# Mutating a nanobody against a pentapeptide repeat protein

The target is a pentapeptide repeat-containing protein from unclassified Synechococcales: MRASHPLQERKLQERIVTFLQQYASGTRVFTRVVMRNNQPVVSGPDLQGANLSGTDLEDIVLNGANLPQTNFSWANLQGADLCETNLASGNFWHAKLGQAKLKGAKLGAAFLVGADLTGAQLAGADLSYANLKDAILNGTDLDGAILTQAVMPDGSLHD

The starting binder is a 124-residue nanobody: QVKLEESGGGLVQAGGSLRLSCAASERTFRYYAMAWFRQAPGAEREFVAVIGPGRGSAYYADSVKGRFTISRDNAKVTVYLQMNNLKREDTAVYFCAVPLLGFTPGSGNPEGYWGQGTQVTVSS

Folding the sequences together gives this model.
């Protein structure tokens, strides 16, 4: 039997439970500015690679967080602040992202099939290689977004 | 031991309704997704519906969408499956599950806790 990081999986699951308990208690802001080498940087939850599928995270503030490979499939992220967040290779299959703030978000290679991005703010976001097949982009702001090789909602490939 | 106890199964005529319940003995399960699966005779167990933690989203298999509604009562740590307009094809043992490592619909049977199942039989 191959054990692939069982201690790391348990620790990540514990962090997920703590994070969700905090959200359920009313916490919405999960990022803060801290000083590192006398420079301000954003500190956020240690949840990269976490499975947050189906969670209710409406209006959460995760701006600037480092969350690559995080699974938000069928999660409620309506109104979330994800500006400048690293969401590369994230799973957003059928996620609810209506009115989400995603300015400058890193969504390279993200799986956004069927995601609802109605009214989302994606100005300057990196969506290179993202899969937006069947995504809803009604009123979505894509000004300056990078769409190199993205699959667009109709299935066509963007240059 | 952690237990998931399903109830509400039985015999019902086609077109009828049943409501399944699954009570969890562990209060921390209010922070987990809870799901229903079913297994018809001679078939593999298949996904029916899942609801995320708290006021989380619900997701349904195509075969039951519009007829079944999953809901939860977090104070009782109980998940429900309201099954309307039942068809003979809905005959199965229905299982409650709590996935421990998360769950993406269509990804097979999750690791986690499973109930013993409750029989639903739809007659003509």
């Amino acid at each position: 039997m191959r054990a692939s990081h069982p201690l790391q999986e348990r620790k990540l699951q514990e962090r997920i439970v703590t994070f969700l308990q905090q959200y359920a208690s009313g916490t919405r802001v999960f990022t803060r500015v801290v000083m590192r080498n006398n420079q301000p940087v954003v500190s956020g939850p240690d949840l990269q690679g976490a499975n947050l599928s189906g969670t209710d995270l409406e209006d959460i503030v995760l701006n600037g967080a480092n969350l690559p490979q995080t699974n938000f499939s069928w999660a409620n992220l309506q109104g979330a602040d994800l500006c400048e967040t690293n969401l590369a290779s994230g799973n957003f299959w059928h996620a609810k992202l209506g009115q989400a703030k995603l300015k400058g978000a890193k969504l390279g290679a993200a799986f956004l099939v069927g995601a609802d991005l109605t009214g989302a703010q994606l100005a300057g976001a990196d969506l290179s290689y993202a899969n937006l097949k069947d995504a809803i982009l009604n009123g979505t702001d894509l000004d300056g977004a990078i769409l190199t090789q993205a699959v667009m909602p109709d299935g066509s490939l963007h240059d | 031991q952690v237990k998931l106890e399903e109830s509400g199964g039985g015999l019902v005529q086609a077109g009828g309704s049943l409501r399944l319940s699954c009570a969890a003995s562990e209060r921390t399960f209010r922070y987990y997704a809870m799901a229903w699966f079913r297994q018809a005779p001679g078939a593999e167990r298949e996904f029916v519906a899942v609801i995320g933690p708290g006021r989380g989203s619900a997701y349904y298999a195509d075969s039951v969408k519009g007829r079944f509604t999953i809901s939860r009562d977090n104070a009782k740590v109980t998940v429900y499956l309201q099954m309307n307009n039942l068809k003979r094809e809905d005959t199965a043992v229905y299982f409650c599950a709590v996935p421990l490592l998360g769950f993406t619909p269509g990804s097979g049977n999750p690791e986690g806790y499973w109930g013993q199942g409750t029989q639903v039989t739809v007659s003509s």

The target site has a helical part, made of Gln13, Val17, Leu20, Gln21 and Ala24, and a set of loops. These mix small and polar residues, such as Asn51, Gly54, Thr55 and Asp56, with the rings of Trp74, Trp93 and His94.

All structures and binding effects here are computed, not measured. Residues are numbered sequentially along each chain, without an antibody numbering scheme. Each mutant is built on and compared with the template, the best design so far. The first template is the starting nanobody, which cannot be placed reliably on the target.

## Serine 57 to proline, tyrosine 59 to phenylalanine

Modelled with the target, this double mutant in CDR2, the second binding loop, is seemingly a weaker binder. Proline constrains the backbone and phenylalanine drops a hydroxyl, but neither design docks convincingly, so contacts cannot explain the result.

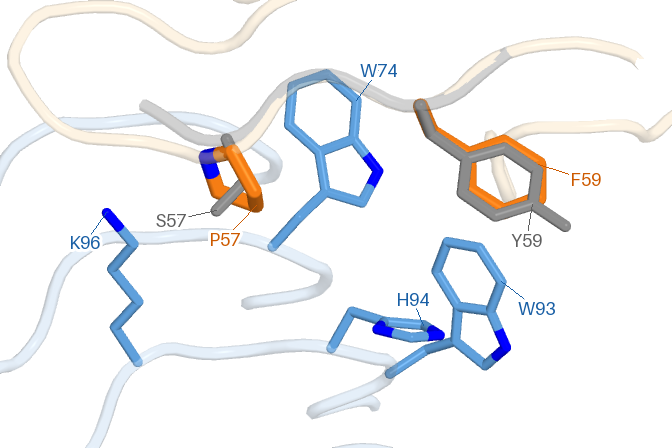
Serine 57 to proline and tyrosine 59 to phenylalanine, with the old binder laid onto the new pose: old side chains gray, new ones orange, and target Trp74, Trp93, His94 and Lys96 blue. Only one of the repeated predictions is pictured each time, with dashes for its possible hydrogen bonds; the description keeps to bonds found in a majority of the models.

## Tyrosine 31 to aspartate

This CDR1 mutation is expected to lower affinity. It trades a broad ring for a short, negatively charged side chain, again with no dependable pose to interpret. The starting design remains the template.

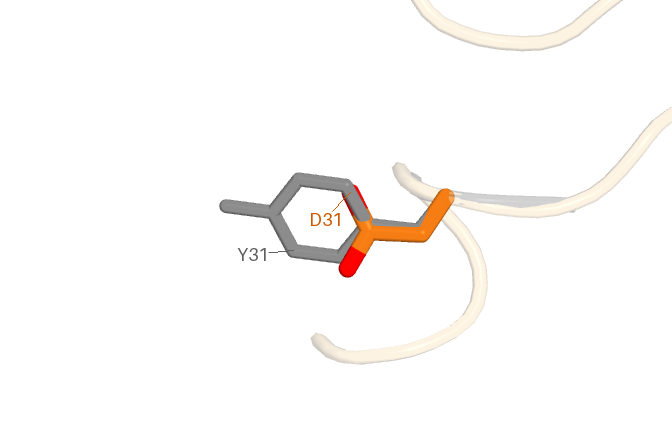
Tyrosine 31 to aspartate, with the old binder laid onto the new pose and no target residue near enough to draw.

## Serine 57 to valine, tyrosine 59 to phenylalanine

Grafting this CDR2 pair onto the template improves its predicted grip, and both mutations are carried forward.

A defined interface now appears. Binder Val57 sits against target Gly54, Asp56 and Trp74, and its backbone hydrogen-bonds to Trp74 and to the backbone of that glycine. Binder Phe59 nestles against target Trp74, Trp93 and His94, a natural setting for an aromatic ring.

The earlier proline mutant also has Phe59, so position 57 is what separates the two. Valine may fit better because it favors an extended backbone and keeps the amide hydrogen that proline lacks. How the gain over the start divides between Val57 and Phe59 is unresolved.

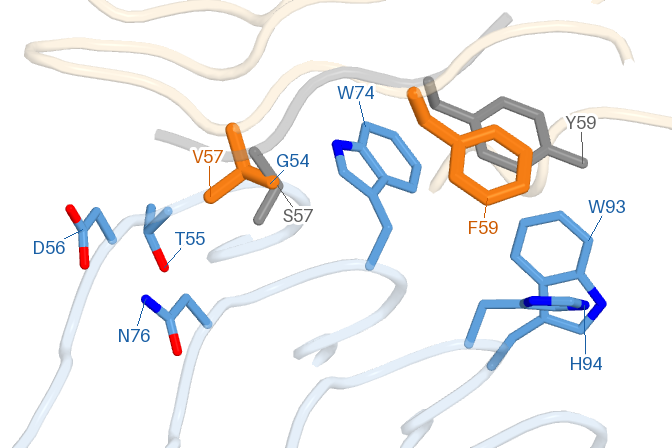
Serine 57 to valine and tyrosine 59 to phenylalanine, with target Gly54, Asp56, Trp74, Trp93 and His94.

## Leucine 100 to isoleucine

This CDR3 swap is predicted to leave the nanobody about as good a binder. Neither side chain makes lasting contact with the target, which probably explains why moving a branch matters little. The template keeps leucine.

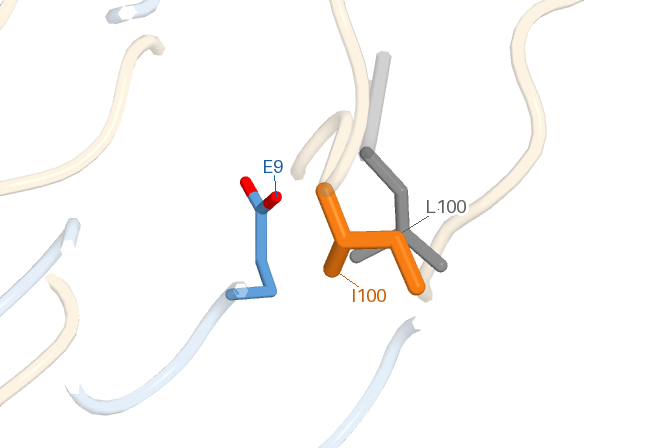
Leucine 100 to isoleucine, with target Glu9.

## Alanine 33 to isoleucine, phenylalanine 59 to serine

In the modelled complex, this mutant appears to be a far weaker binder. In the template, CDR1's Ala33 only grazes target Trp74, while binder Phe59 meets both tryptophans and His94. The mutant has no reliable pose. Losing the ring is a plausible cause, but the bulkier isoleucine could also crowd Trp74.

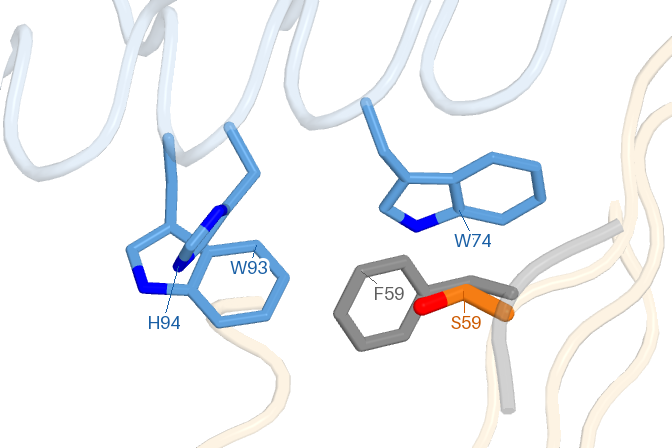
Phenylalanine 59 to serine, with target Trp74, Trp93 and His94.

## Proline 105 to leucine

This CDR3 mutation is expected to lower affinity sharply. Binder Pro105 rests against target Trp74 and Trp93, and with leucine the docking becomes uncertain. Proline stacks well on aromatic faces and stiffens a loop, so its shape and rigidity may matter more here than hydrophobicity alone.

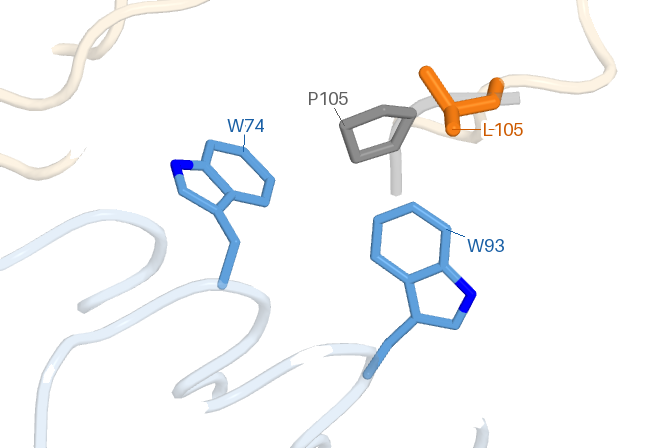
Proline 105 to leucine, laid onto the template's pose, with target Trp74 and Trp93.

## Glutamate 111 to aspartate

Shortening this CDR3 side chain leaves the computed grip essentially unchanged. The negative charge is preserved, and neither version engages the target consistently. Glutamate stays.

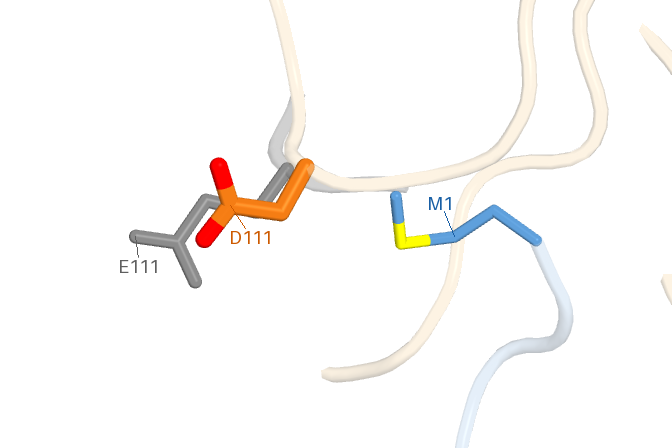
Glutamate 111 to aspartate, with target Met1.

## Phenylalanine 59 to isoleucine, glycine 102 to isoleucine

Together these mutations leave the nanobody a much weaker predicted binder, without a trustworthy pose. Isoleucine at 59 is hydrophobic but lacks the flat face that phenylalanine offers the target's rings. In CDR3, Gly102 lightly touches target Asn51 and Asn71, where a branched side chain might not fit. Either change, or both, could be responsible.

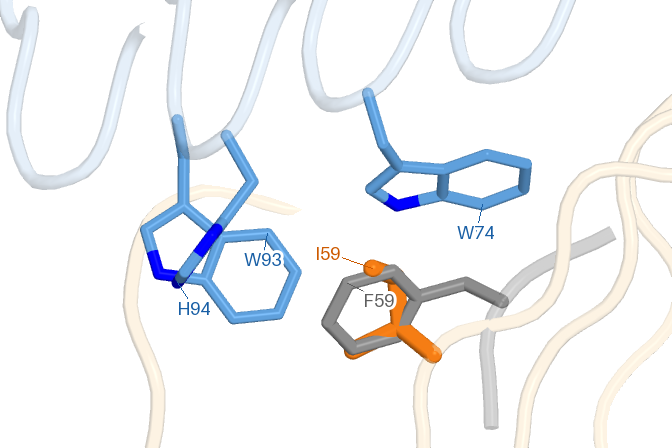
Phenylalanine 59 to isoleucine, with target Trp74, Trp93 and His94.

## Tyrosine 31 to aspartate, glycine 56 to arginine

Modelled with the target, this mutant seems to bind far more weakly. The template's Tyr31 leans on target Val17 and makes a backbone hydrogen bond to Gln13, while Gly56 in CDR2 skims target Gly54. The mutant no longer settles into a clear position. It may suffer from losing the ring at the helix, from adding bulk and charge to CDR2, or from both.

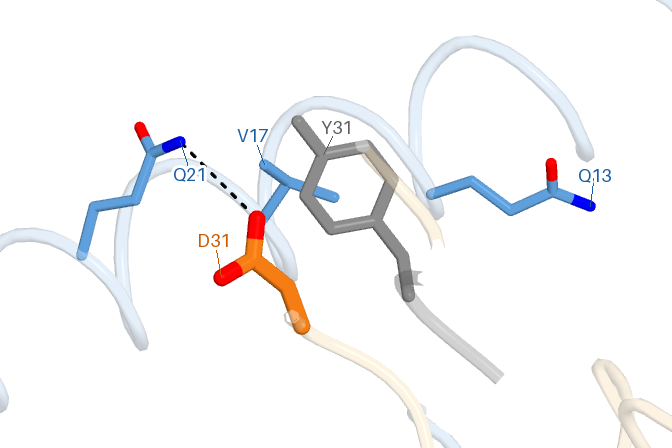
Tyrosine 31 to aspartate, with target Gln13, Val17 and Gln21.

## Glycine 52 to asparagine, threonine 104 to glutamine

This pair is expected to reduce affinity greatly. In the template, CDR2's Gly52 brushes target Ser53, Gly54 and Trp74, and CDR3's Thr104 lies against target Trp93. With larger polar residues at both positions, the binder cannot be placed with confidence. Space near the tryptophans may be tight, though the two effects cannot be separated.

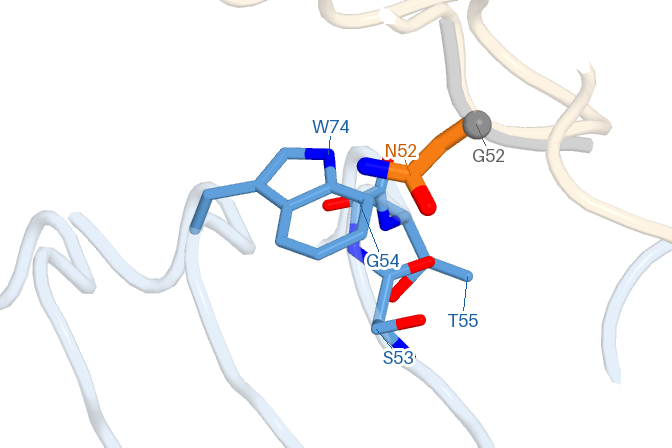
Glycine 52 to asparagine, laid onto the template's pose, with target Ser53, Gly54, Thr55 and Trp74.

## Glycine 54 to leucine

Adding this CDR2 mutation improves the predicted grip, and the mutant becomes the template. The binder's Gly54 has no stable contact with the target, whereas leucine reaches target Leu20 in the helical part of the site.

Other contacts shift too. Binder Val57 loses its packing and hydrogen bond with target Trp74, and binder Phe103 trades packing against that tryptophan for a backbone hydrogen bond to it. The new hydrophobic contact between leucines plausibly outweighs those losses.

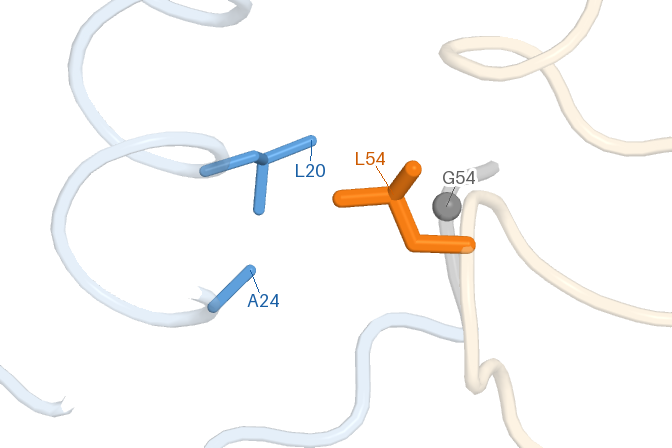
Binder glycine 54 to leucine, with target Leu20 and Ala24.

## Phenylalanine 59 to serine

On its own, this mutation leaves the nanobody a far weaker binder in the prediction. Phenylalanine contacts target Trp74, Trp93 and His94, while serine holds on to nothing on the target. This time the loss belongs to position 59 alone, most likely because a small polar side chain cannot cover the aromatic patch.

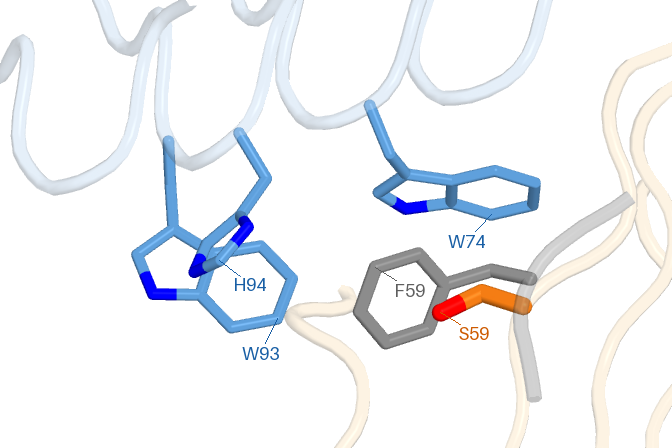
Phenylalanine 59 to serine, with target Trp74, Trp93 and His94.

## Leucine 101 to asparagine

This CDR3 mutant, modelled in the complex, is seemingly a stronger binder and becomes the template. Both residues make only glancing contact with target Asn51, so the contacts do not explain the gain. Asparagine might better suit the loop's shape or its polar surroundings.

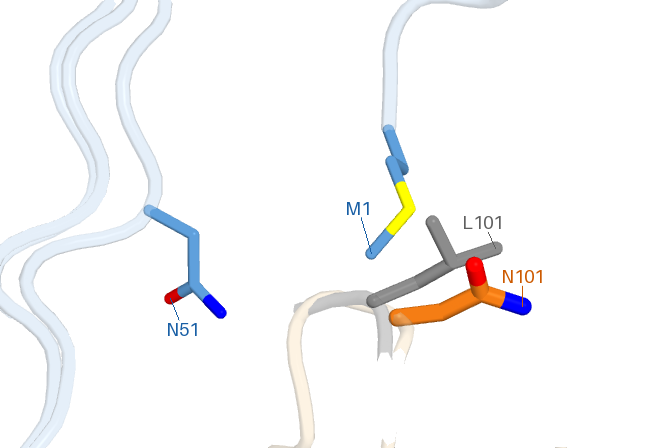
Leucine 101 to asparagine, with target Met1 and Asn51.

## Tyrosine 32 to leucine

This CDR1 mutation is expected to leave affinity roughly intact. Tyrosine rests against target Gln13 and leucine scarcely reaches it, which suggests that this contact contributes little. The template keeps tyrosine.

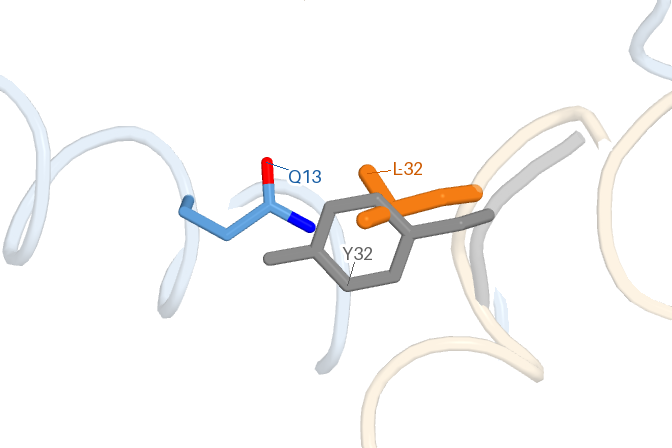
Tyrosine 32 to leucine, with target Gln13.

## Glycine 102 to arginine, threonine 104 to isoleucine

Grafting these CDR3 mutations onto the template loosens its predicted grip, so neither is kept. Arginine gives up glycine's faint contacts with target Asn51 and Asn71 and hydrogen-bonds to the backbone of target Met1. Isoleucine meets target Trp93, as threonine does. Elsewhere, binder Tyr31 gains contact with target Leu20, and binder Val57 loses target Asp56.

These changes offer no clear explanation, although a bond to a potentially mobile chain end may be worth little.

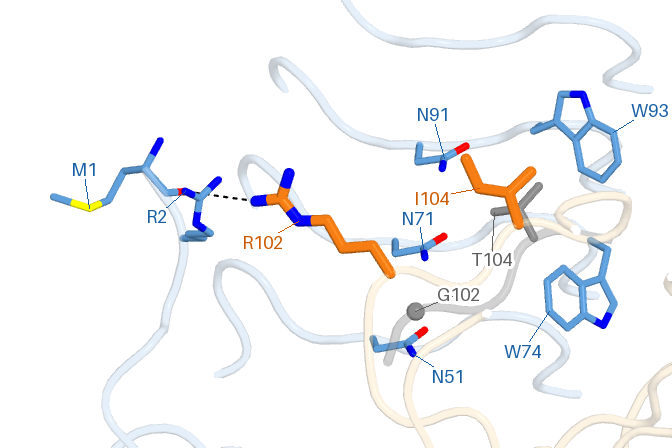
Glycine 102 to arginine and threonine 104 to isoleucine, with target Met1, Asn51, Asn71, Trp74 and Trp93.

## Tyrosine 31 to lysine

This mutation is predicted to leave the nanobody a much weaker binder. In the current template, Tyr31 lies against target Val17 and Gln21 and hydrogen-bonds to the latter. With lysine, no convincing pose emerges. A flexible, charged chain is probably a poor substitute for a ring that can both pack and hydrogen-bond, a reading that also fits the aspartate mutants.

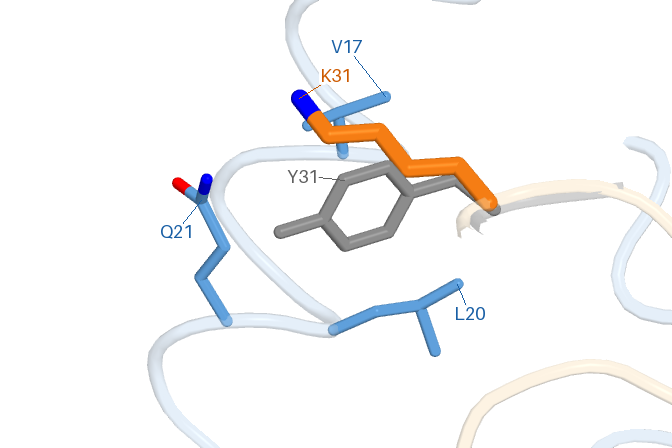
Tyrosine 31 to lysine, laid onto the template's pose, with target Val17, Leu20 and Gln21.

## Valine 50 to isoleucine

Modelled with the target, this CDR2 mutant seems no different as a binder. Both side chains sit against target Trp74, so the extra carbon appears to be tolerated without adding anything. Valine stays.

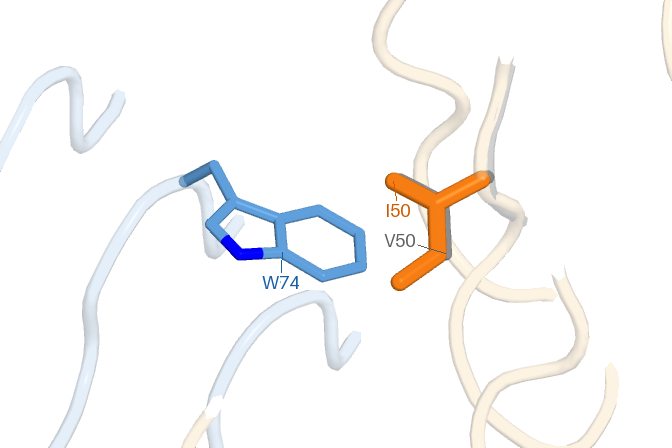
Valine 50 to isoleucine, with target Trp74.

## The final design and what this target wants

The best design overall is the template that emerges from leucine 101 to asparagine: QVKLEESGGGLVQAGGSLRLSCAASERTFRYYAMAWFRQAPGAEREFVAVIGPLRGVAFYADSVKGRFTISRDNAKVTVYLQMNNLKREDTAVYFCAVPLNGFTPGSGNPEGYWGQGTQVTVSS

It also carries glycine 54 to leucine, serine 57 to valine and tyrosine 59 to phenylalanine. It is predicted to bind far better than the start, though confidence in its interface is only moderate.

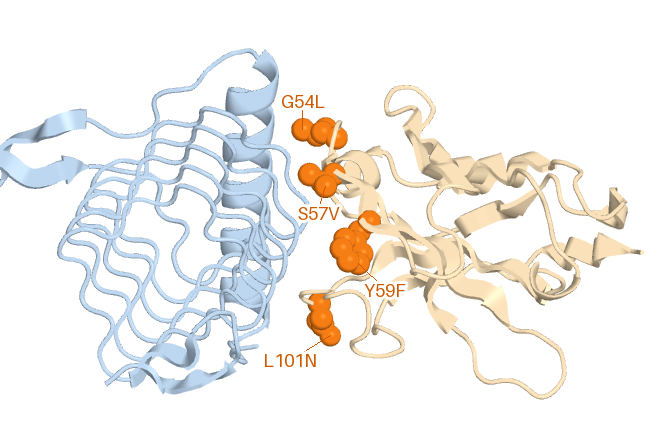
The final complex, with the target pale blue, the binder pale orange and the side chains that differ from the start as orange spheres.

The predictions favor a binder that covers target Trp74 and Trp93, with an aromatic ring at position 59 and proline at 105, each touching both tryptophans. Binder Phe103 and Thr104 add to that cover, as does either valine or isoleucine at 50. Nearby, position 57 does better with valine than with proline, pairing its backbone with that of target Gly54.

At the helical part of the site, they favor tyrosine at binder position 31, against target Val17 and Gln21, and a hydrophobic leucine at 54, which joins binder Pro53 on target Leu20. Asparagine is preferred to leucine at 101 for unclear reasons, while the swaps tried at 32, 100 and 111 make little difference.

The clearest things to avoid are serine at 59, leucine at 105 and a charged residue at 31. Enlarging binder Ala33, Gly52, Gly56, Gly102 or Thr104 also goes with weaker predicted binding, but that warning is less certain, because each is changed only alongside another mutation.